# Fitting a nanobody to bacterial MutS

The nanobody covers a helix, a short strand and neighbouring loops on the bacterial DNA mismatch repair protein MutS. This surface mixes basic side chains with small alanines and glycines and a tryptophan. All structures and binding effects here come from computation rather than experiment.

Target sequence: MNDRDFEPANPPEEEESLSEPIELPLEDVLDLHAFSPKEVRDLVEDYLQQAYEAGFTQVRIIHGKGKGVQRAMVHAVLAKSPYVRAVETAPVDWGGWGATVVYLKGRGEEK

Starting nanobody: QVQLQESGGGLVQAGGSLRLSCAASGSTSSINDMGWYRQAPGKEREFVAGITSRGTTDYADSVKGRFTISRDNDTVYLQMNSLKPEDTAVYYCAALKPIVSPDDDENIYWGQGTQVTVSS

Backbone model:
């Protein structure tokens, strides 16, 4: 009983089409509130790659104020990411301590 | 590494005030964010207040208007006014440091905590 790991080895579920293929638009916000800490590392990494390839120069990751664990984990992923130029805590109007603004490398480098 | 030392906790009557301090020592030159979290008996640790290196502050809704966070270099303060019994907790200082070496795996540091007890 103690060694039962019920977490399936599935990636985060993609939203399936109801009756036809649906391409969900990539957003400049990633909200992590529904995910476990185990999922967050891979989810953030995948999101950053998708955002970078889509040409976003700035995105926002919502991790919550909570116990500080999710915030710290997000910042650790961001610090090691090859897609990230800079990070900062969001302005209060954009989530404050519960969110992180991420400046991405790439598509907007002309500026 | 970074070590954090909290001080200023104690026993106070409801409606009273306390001022917490947290001094960072060690490799402190790159600390970005500092903040306060608290944990009451039988509850999970929760965010109280944070301040960035640029001076931007944020607060939990439960303390907004009563608590004020401030920062002087690597020392962070929490002025706690109009204290309520619900504020009773161990208060932990936290510091977020950017990873400066490929070998660094930790980017958040915690103090050992200081007890705040608010009696009615």
């Amino acid at each position: 009983m103690n060694d039962r790991d019920f977490e399936p080895a599935n990636p985060p579920e993609e939203e399936e089409s109801l009756s036809e293929p649906i391409e969900l638009p990539l957003e400049d916000v990633l909200d992590l509130h529904a995910f476990s800490p185990k999922e967050v590392r891979d989810l953030v990494e995948d999101y950053l790659q998708q955002a970078y390839e889509a040409g976003f120069t700035q995105v926002r990751i919502i991790h919550g104020k909570g116990k500080g664990v999710q915030r710290a984990m997000v910042h650790a992923v961001l610090a090691k990411s090859p897609y990230v130029r800079a990070v900062e805590t969001a302005p209060v109007d954009w989530g404050g301590w519960g969110a992180t603004v991420v400046y991405l490398k790439g598509r907007g480098e002309e500026k | 590494q970074v070590q954090l030392q909290e001080s200023g906790g104690g026993l106070v009557q409801a409606g009273g005030s306390l001022r917490l301090s947290c001094a960072a020592s060690g490799s402190t030159s790159s600390i970005n964010d500092m903040g306060w979290y608290r944990q009451a008996p039988g509850k999970e640790r929760e965010f109280v207040a944070g301040i960035t290196s640029r001076g931007t502050t944020d607060y939990a809704d439960s303390v907004k208007g009563r608590f004020t966070i401030s920062r002087d270099n690597d020392t962070v303060y929490l002025q706690m006014n109009s204290l309520k019994p619900e504020d009773t907790a161990v208060y932990y200082c936290a510091a977020l440091k950017p990873i400066v070496s490929p070998d660094d795996d930790e980017n958040i540091y915690w103090g050992q905590g200081t007890q705040v007890t608010v009696s009615s």

Numbering is sequential along each chain, with no antibody scheme. MutS residues are labelled "target"; all others belong to the binder. Each mutant is made from, and compared with, the parent sequence, meaning the best design so far.

## Mutant 1

Q: Does the D33→S, R54→L, D58→W mutant bind more tightly than the parent sequence?

A: No, it is predicted to bind far less tightly. In the parent, D33 and D58 form salt bridges with target R71 and K65 respectively, and both touch target W97, while R54 only grazes target E88. The mutant cannot be placed reliably on the target. Losing both acids is a plausible cause, though no substitution is tested separately.

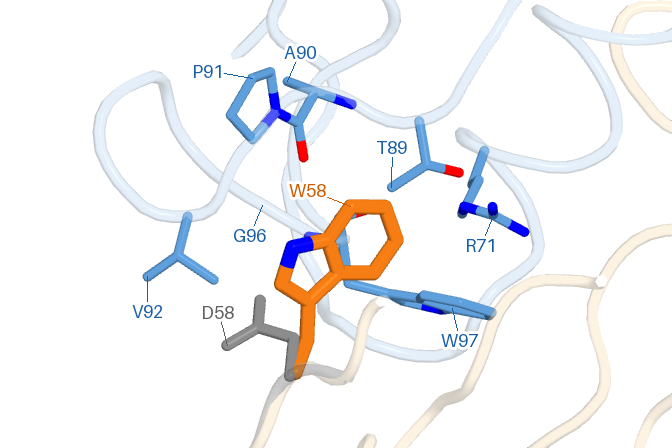
D58→W is laid onto the parent's pose near target R71, T89 and W97, with the old side chain gray, the new one orange and target residues blue. The close-ups each come from a single predicted structure, whose polar contacts are dashed; the text follows the consensus of the predictions, so the two can differ.

## Mutant 2

Q: Does the G50→A, I51→L, R54→P mutant show enhanced affinity?

A: No, predicted affinity is greatly diminished. G50 and I51 only skim target W97, and R54 target E88, yet the mutant has no dependable binding geometry. Those light contacts explain little; replacing a glycine or adding a proline may distort CDR2.

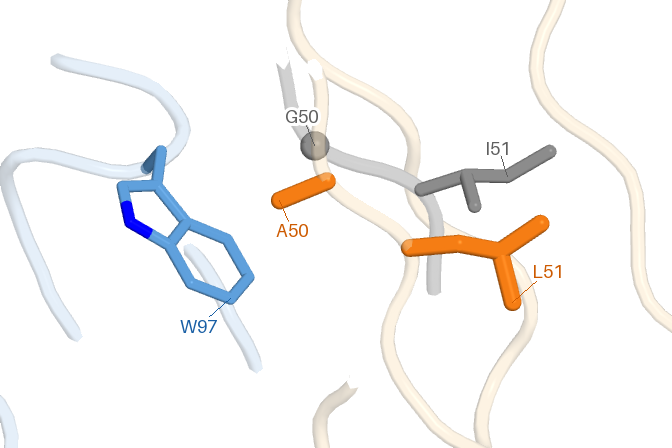
G50→A and I51→L are shown beside target W97.

## Mutant 3

Q: Do T52→D, L96→Y and P98→W together weaken or strengthen the association?

A: They strengthen it in the model, and this mutant becomes the parent sequence. In CDR3, L96 lies against target H75, whereas Y96 meets target R71, A72 and W97. P98 has no lasting contact, but W98 reaches target A79 and V87. Position 52 stays against target T89, while R54 and D58 gain packing with target E88 and G96 respectively. The broad aromatic rings probably cover the helix better, although the gain belongs to the trio as a whole.

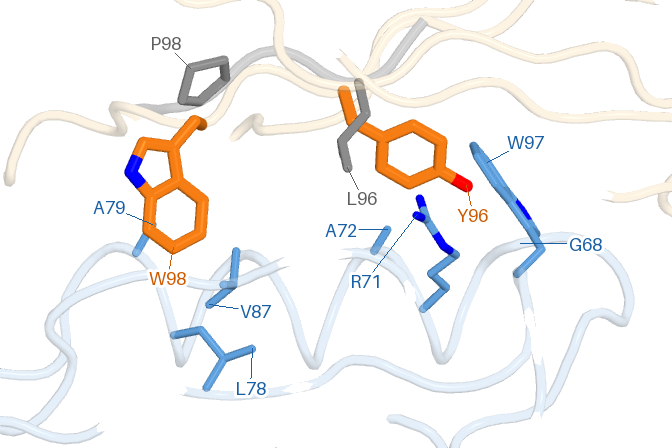
L96→Y and P98→W are shown with target R71, A72, A79, V87 and W97.

## Mutant 4

Q: After I99→T, does the nanobody bind more or less avidly?

A: Less avidly, the prediction suggests, so I99 stays. Although it touches target A79 and K80 in the starting design, I99 has no stable contact in this parent, and threonine makes none either. The contacts do not explain the loss.

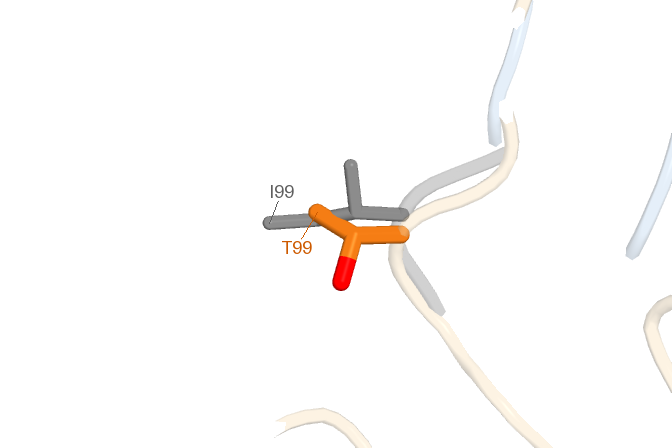
I99→T is shown with no target residue close enough to draw.

## Mutant 5

Q: What is the call on I51→L: keep, cut or indifferent?

A: Keep; predicted binding improves, and L51 joins the parent sequence. Both isomers merely brush target W97, leaving the gain unexplained. The same substitution appears in mutant 2, which shows how a poor combination can conceal a useful change.

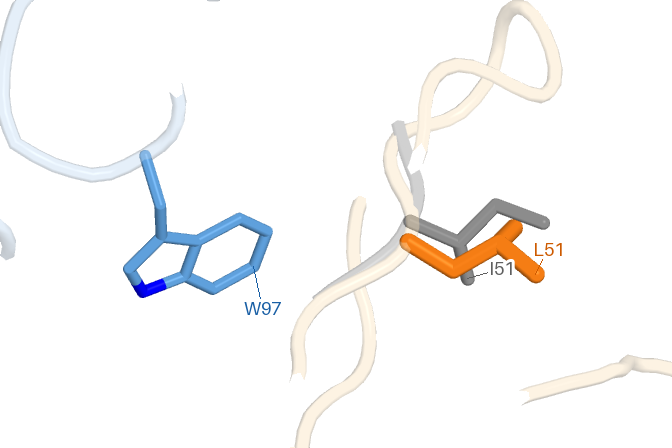
I51→L is shown beside target W97.

## Mutant 6

Q: Does the I108→L mutant bind more tightly than the parent sequence?

A: Yes, it is computed to bind more tightly, and L108 is carried forward. Either CDR3 side chain rests on target A72, but with leucine, W98 also meets target H75. Moving the side chain's branch point may let the loop settle better against the helix.

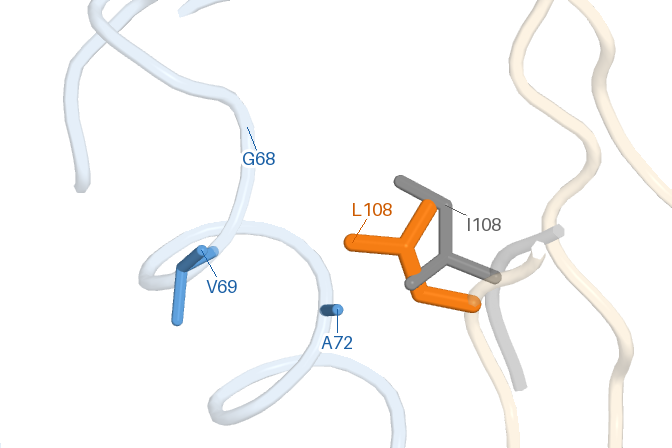
I108→L is shown with target G68, V69 and A72.

## Mutant 7

Q: Does M34→Y enhance affinity over the parent sequence?

A: No, predicted affinity is comparable, and M34 remains. Methionine and tyrosine alike make only glancing contact with target W97, so a ring at this CDR1 position seems to add nothing.

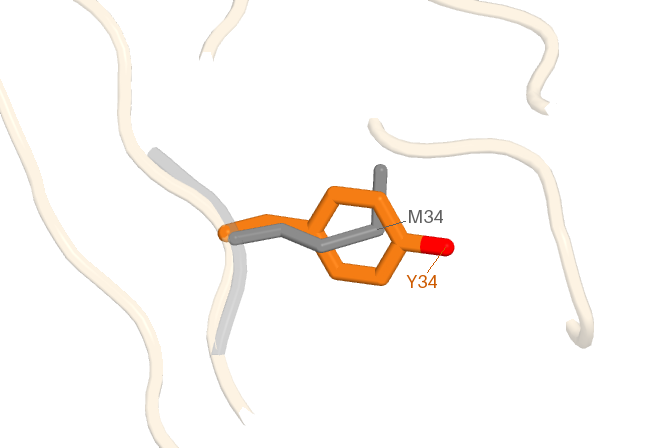
M34→Y is shown with no target residue within drawing range.

## Mutant 8

Q: Does Y96→E weaken or strengthen the association?

A: It greatly weakens the modelled association, so Y96 stays. Tyrosine hydrogen-bonds to the backbone of target G68 and lies against target R71, A72 and W97. Glutamate still touches target A72 and gains a salt bridge to target R71 and a hydrogen bond to target H75, but gives up target G68 and W97. W98 also loses target L78 and A79, and D58 loses target G96. The new polar bonds apparently cannot repay the lost packing.

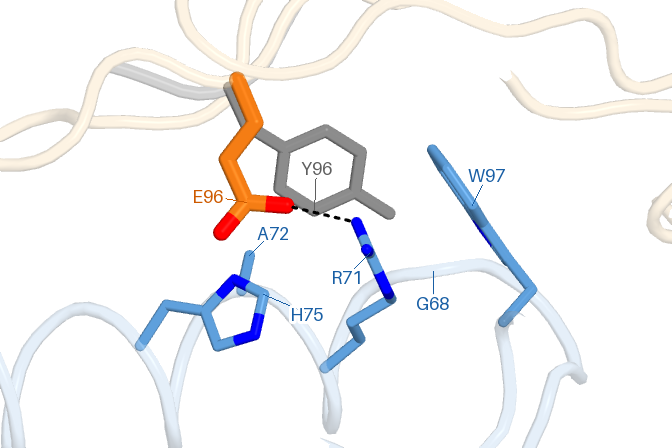
Y96→E is shown among target G68, R71, A72, H75 and W97.

## Mutant 9

Q: After D33→M, is binding more or less avid?

A: Far less avid, by prediction, and D33 is retained. Methionine keeps contact with target W97 and adds target H75, V87 and E88, but cannot form the salt bridge to target R71. Y96 also loses its hydrogen bond to target G68, and W98 trades target H75 for A86. Charge pairing seems to matter more here than extra nonpolar contact.

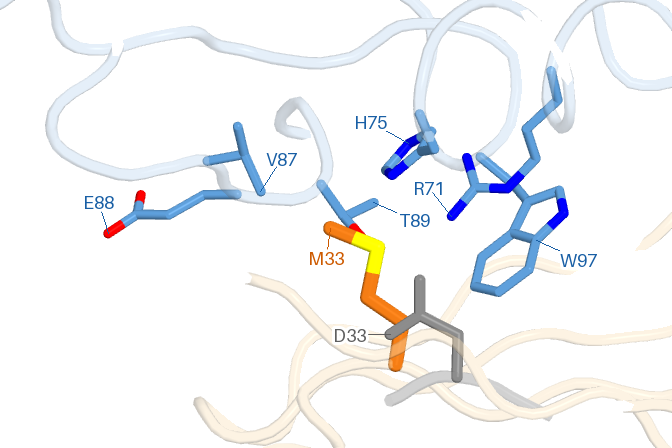
D33→M is shown with target R71, H75, V87, E88 and W97.

## Mutant 10

Q: Keep, cut or indifferent: how does Y59→Q fare?

A: Indifferent; computed binding is flat, and the parent sequence stands. Both residues hardly reach target K65, which suggests that this CDR2 ring contributes little to the interface.

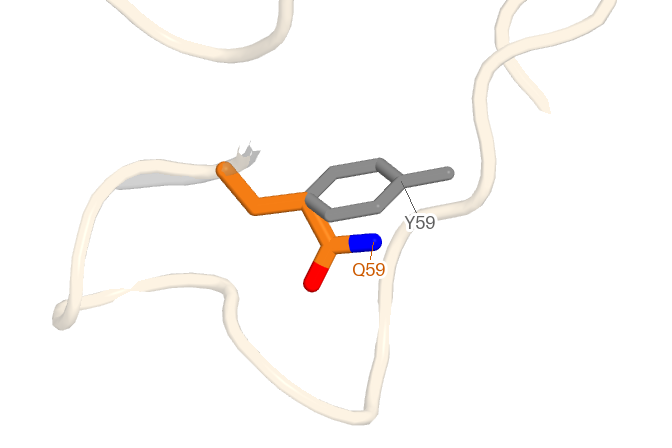
Y59→Q is shown with no target residue near enough to include.

## Mutant 11

Q: Does the Y96→Q, V100→I, L108→F mutant bind more tightly than the parent sequence?

A: No, far less tightly in the model, and it is dropped. Q96 hydrogen-bonds to target R71 and H75 but lacks tyrosine's contacts with target G68, A72 and W97. Position 100 goes from skimming target A79 and K80 to resting on target A86, and F108 extends beyond target A72 to target R71 and H75. The nanobody shifts, gaining some hydrogen bonds but breaking those from R45 to target K67 and D52 to target T89. Losing the tyrosine may contribute, as in mutant 8, but the effects cannot be separated.

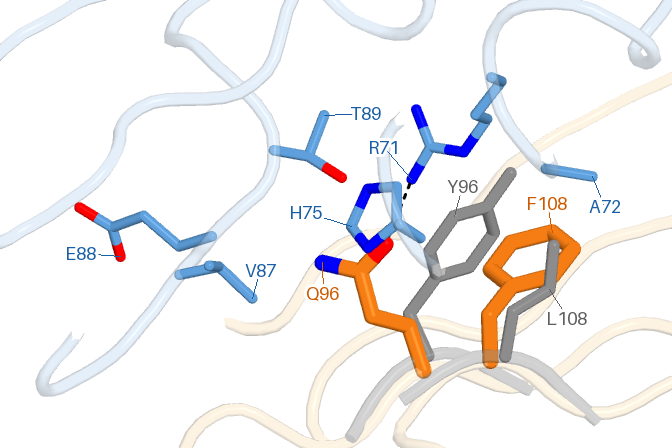
Y96→Q and L108→F are shown near target R71, A72 and H75, with the old binder laid onto the new pose.

## Mutant 12

Q: Does the L51→E mutant show enhanced affinity?

A: No, expected affinity is comparable, so L51 stays. Glutamate, like leucine, only grazes target W97. Since a charged residue does about as well, leucine's earlier gain is unlikely to reflect a need for hydrophobic contact.

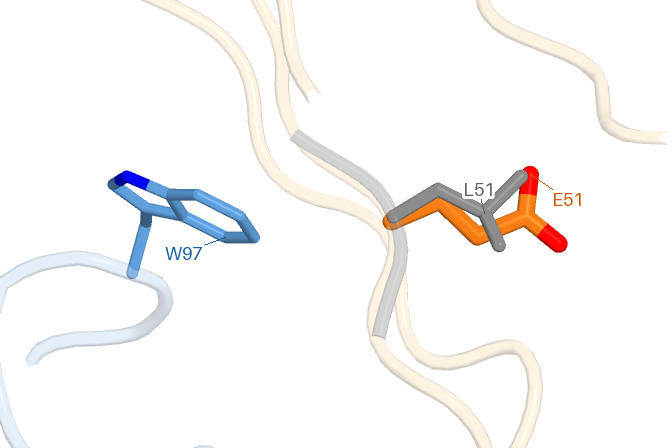
L51→E is shown beside target W97.

## Mutant 13

Q: Do D33→E, I99→L and S101→T weaken or strengthen the association?

A: They are predicted to weaken it sharply, and none is kept. E33 preserves both the salt bridge to target R71 and the packing with target W97. L99 settles on target A76 instead of brushing target A79 and K80, and T101 loses serine's faint touch on target K80. Elsewhere, T56 comes away from target T89. These modest changes do not readily explain so large a drop; glutamate's extra length is one untested possibility.

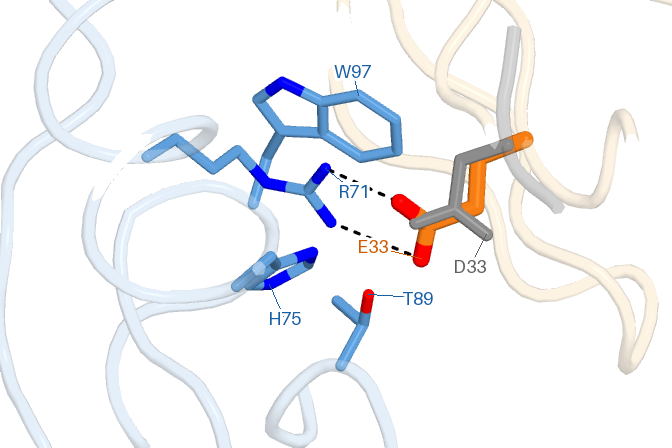
D33→E is shown with target R71, H75, T89 and W97.

## Mutant 14

Q: After W98→L, does the nanobody bind more or less avidly?

A: Less avidly, it seems from the model, so W98 remains. Tryptophan spans target H75, L78, A79 and V87, while leucine holds no consistent contact. I99 picks up target A76, apparently too little to compensate. Leucine is probably too small to cover this largely nonpolar patch between helix and strand.

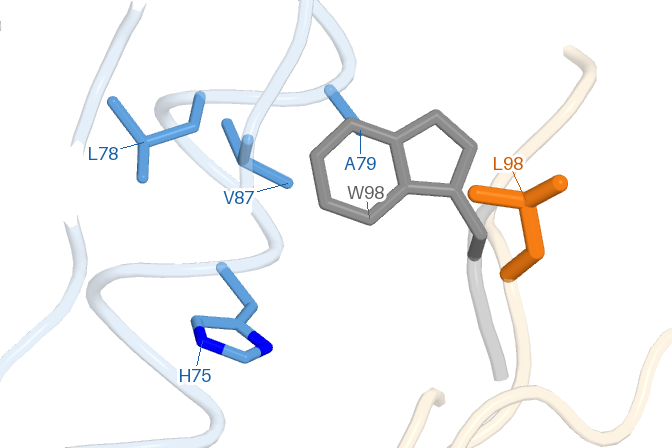
W98→L is shown with target H75, L78, A79 and V87.

## Mutant 15

Q: What is the call on W98→F, I99→F and L108→Y together: keep, cut or indifferent?

A: Cut; predicted binding worsens greatly. F98 keeps target L78, A79 and V87, but leaves target H75 for target V84, R85 and A86. F99 just reaches target R85, and Y108 stays on target A72 while adding a hydrogen bond to target R71. Meanwhile, the hydrogen bonds from D52 to target T89 and Y96 to target G68 disappear, as does T56's contact with target T89. The new contacts may come at the expense of better ones, though no single substitution can be blamed.

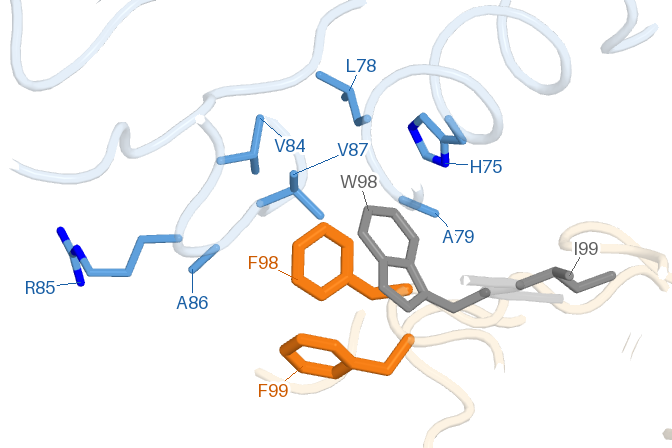
W98→F and I99→F are shown with target H75, L78, A79 and V84 through V87.

## Mutant 16

Q: Does the D52→E mutant bind more tightly than the parent sequence?

A: No, it is predicted to bind less tightly, and D52 stays. In this parent, aspartate hydrogen-bonds to both the backbone and side chain of target T89. Glutamate only rests against it, and packing is lost between R54 and target E88, T56 and target T89, and W98 and target H75. Because the charge is unchanged, the added methylene probably spoils the hydrogen-bond geometry.

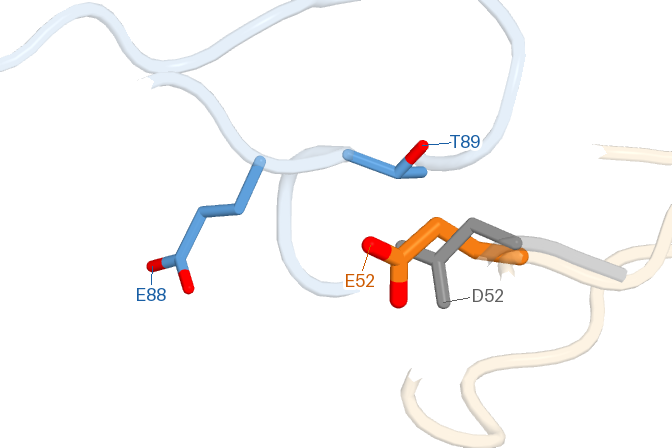
D52→E is shown beside target E88 and T89.

## What this target wants from a binder

The best design is mutant 6, which carries I51→L, T52→D, L96→Y, P98→W and I108→L and is predicted to bind far better than the starting nanobody.

Final sequence: QVQLQESGGGLVQAGGSLRLSCAASGSTSSINDMGWYRQAPGKEREFVAGLDSRGTTDYADSVKGRFTISRDNDTVYLQMNSLKPEDTAVYYCAAYKWIVSPDDDENLYWGQGTQVTVSS

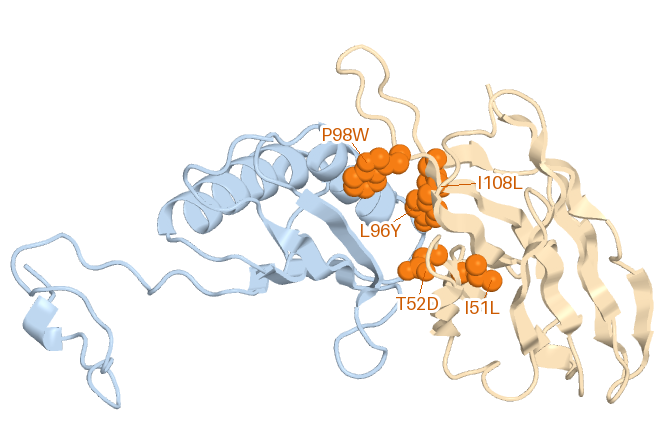
The whole final complex shows the target in pale blue and the binder in pale orange, with side chains that differ from the start as orange spheres.

The predictions favor large aromatic residues in CDR3: tyrosine at 96 against target G68, R71, A72 and W97, and tryptophan at 98 across target H75, L78, A79 and V87. Leucine is preferred to isoleucine at 108, over target A72.

They also favor short acids, with D33 pairing with target R71 and D52 hydrogen-bonding to target T89. Further salt bridges join D58, E44 and D105 to target K65, K67 and K80 respectively, and R54 to target E88. Framework residues Y37, R45 and F47 hold the target loop from K65 to G68. These further bridges and framework contacts are not tested individually.

Positions 34 and 59 tolerate the substitutions tried, and 51 accepts leucine or glutamate. The predictions argue against making 33 nonpolar, lengthening the acid at 52, removing the rings at 96 or 98, or placing threonine at 99. Above all, they discourage adding contacts at the cost of established packing and hydrogen bonds elsewhere in the interface.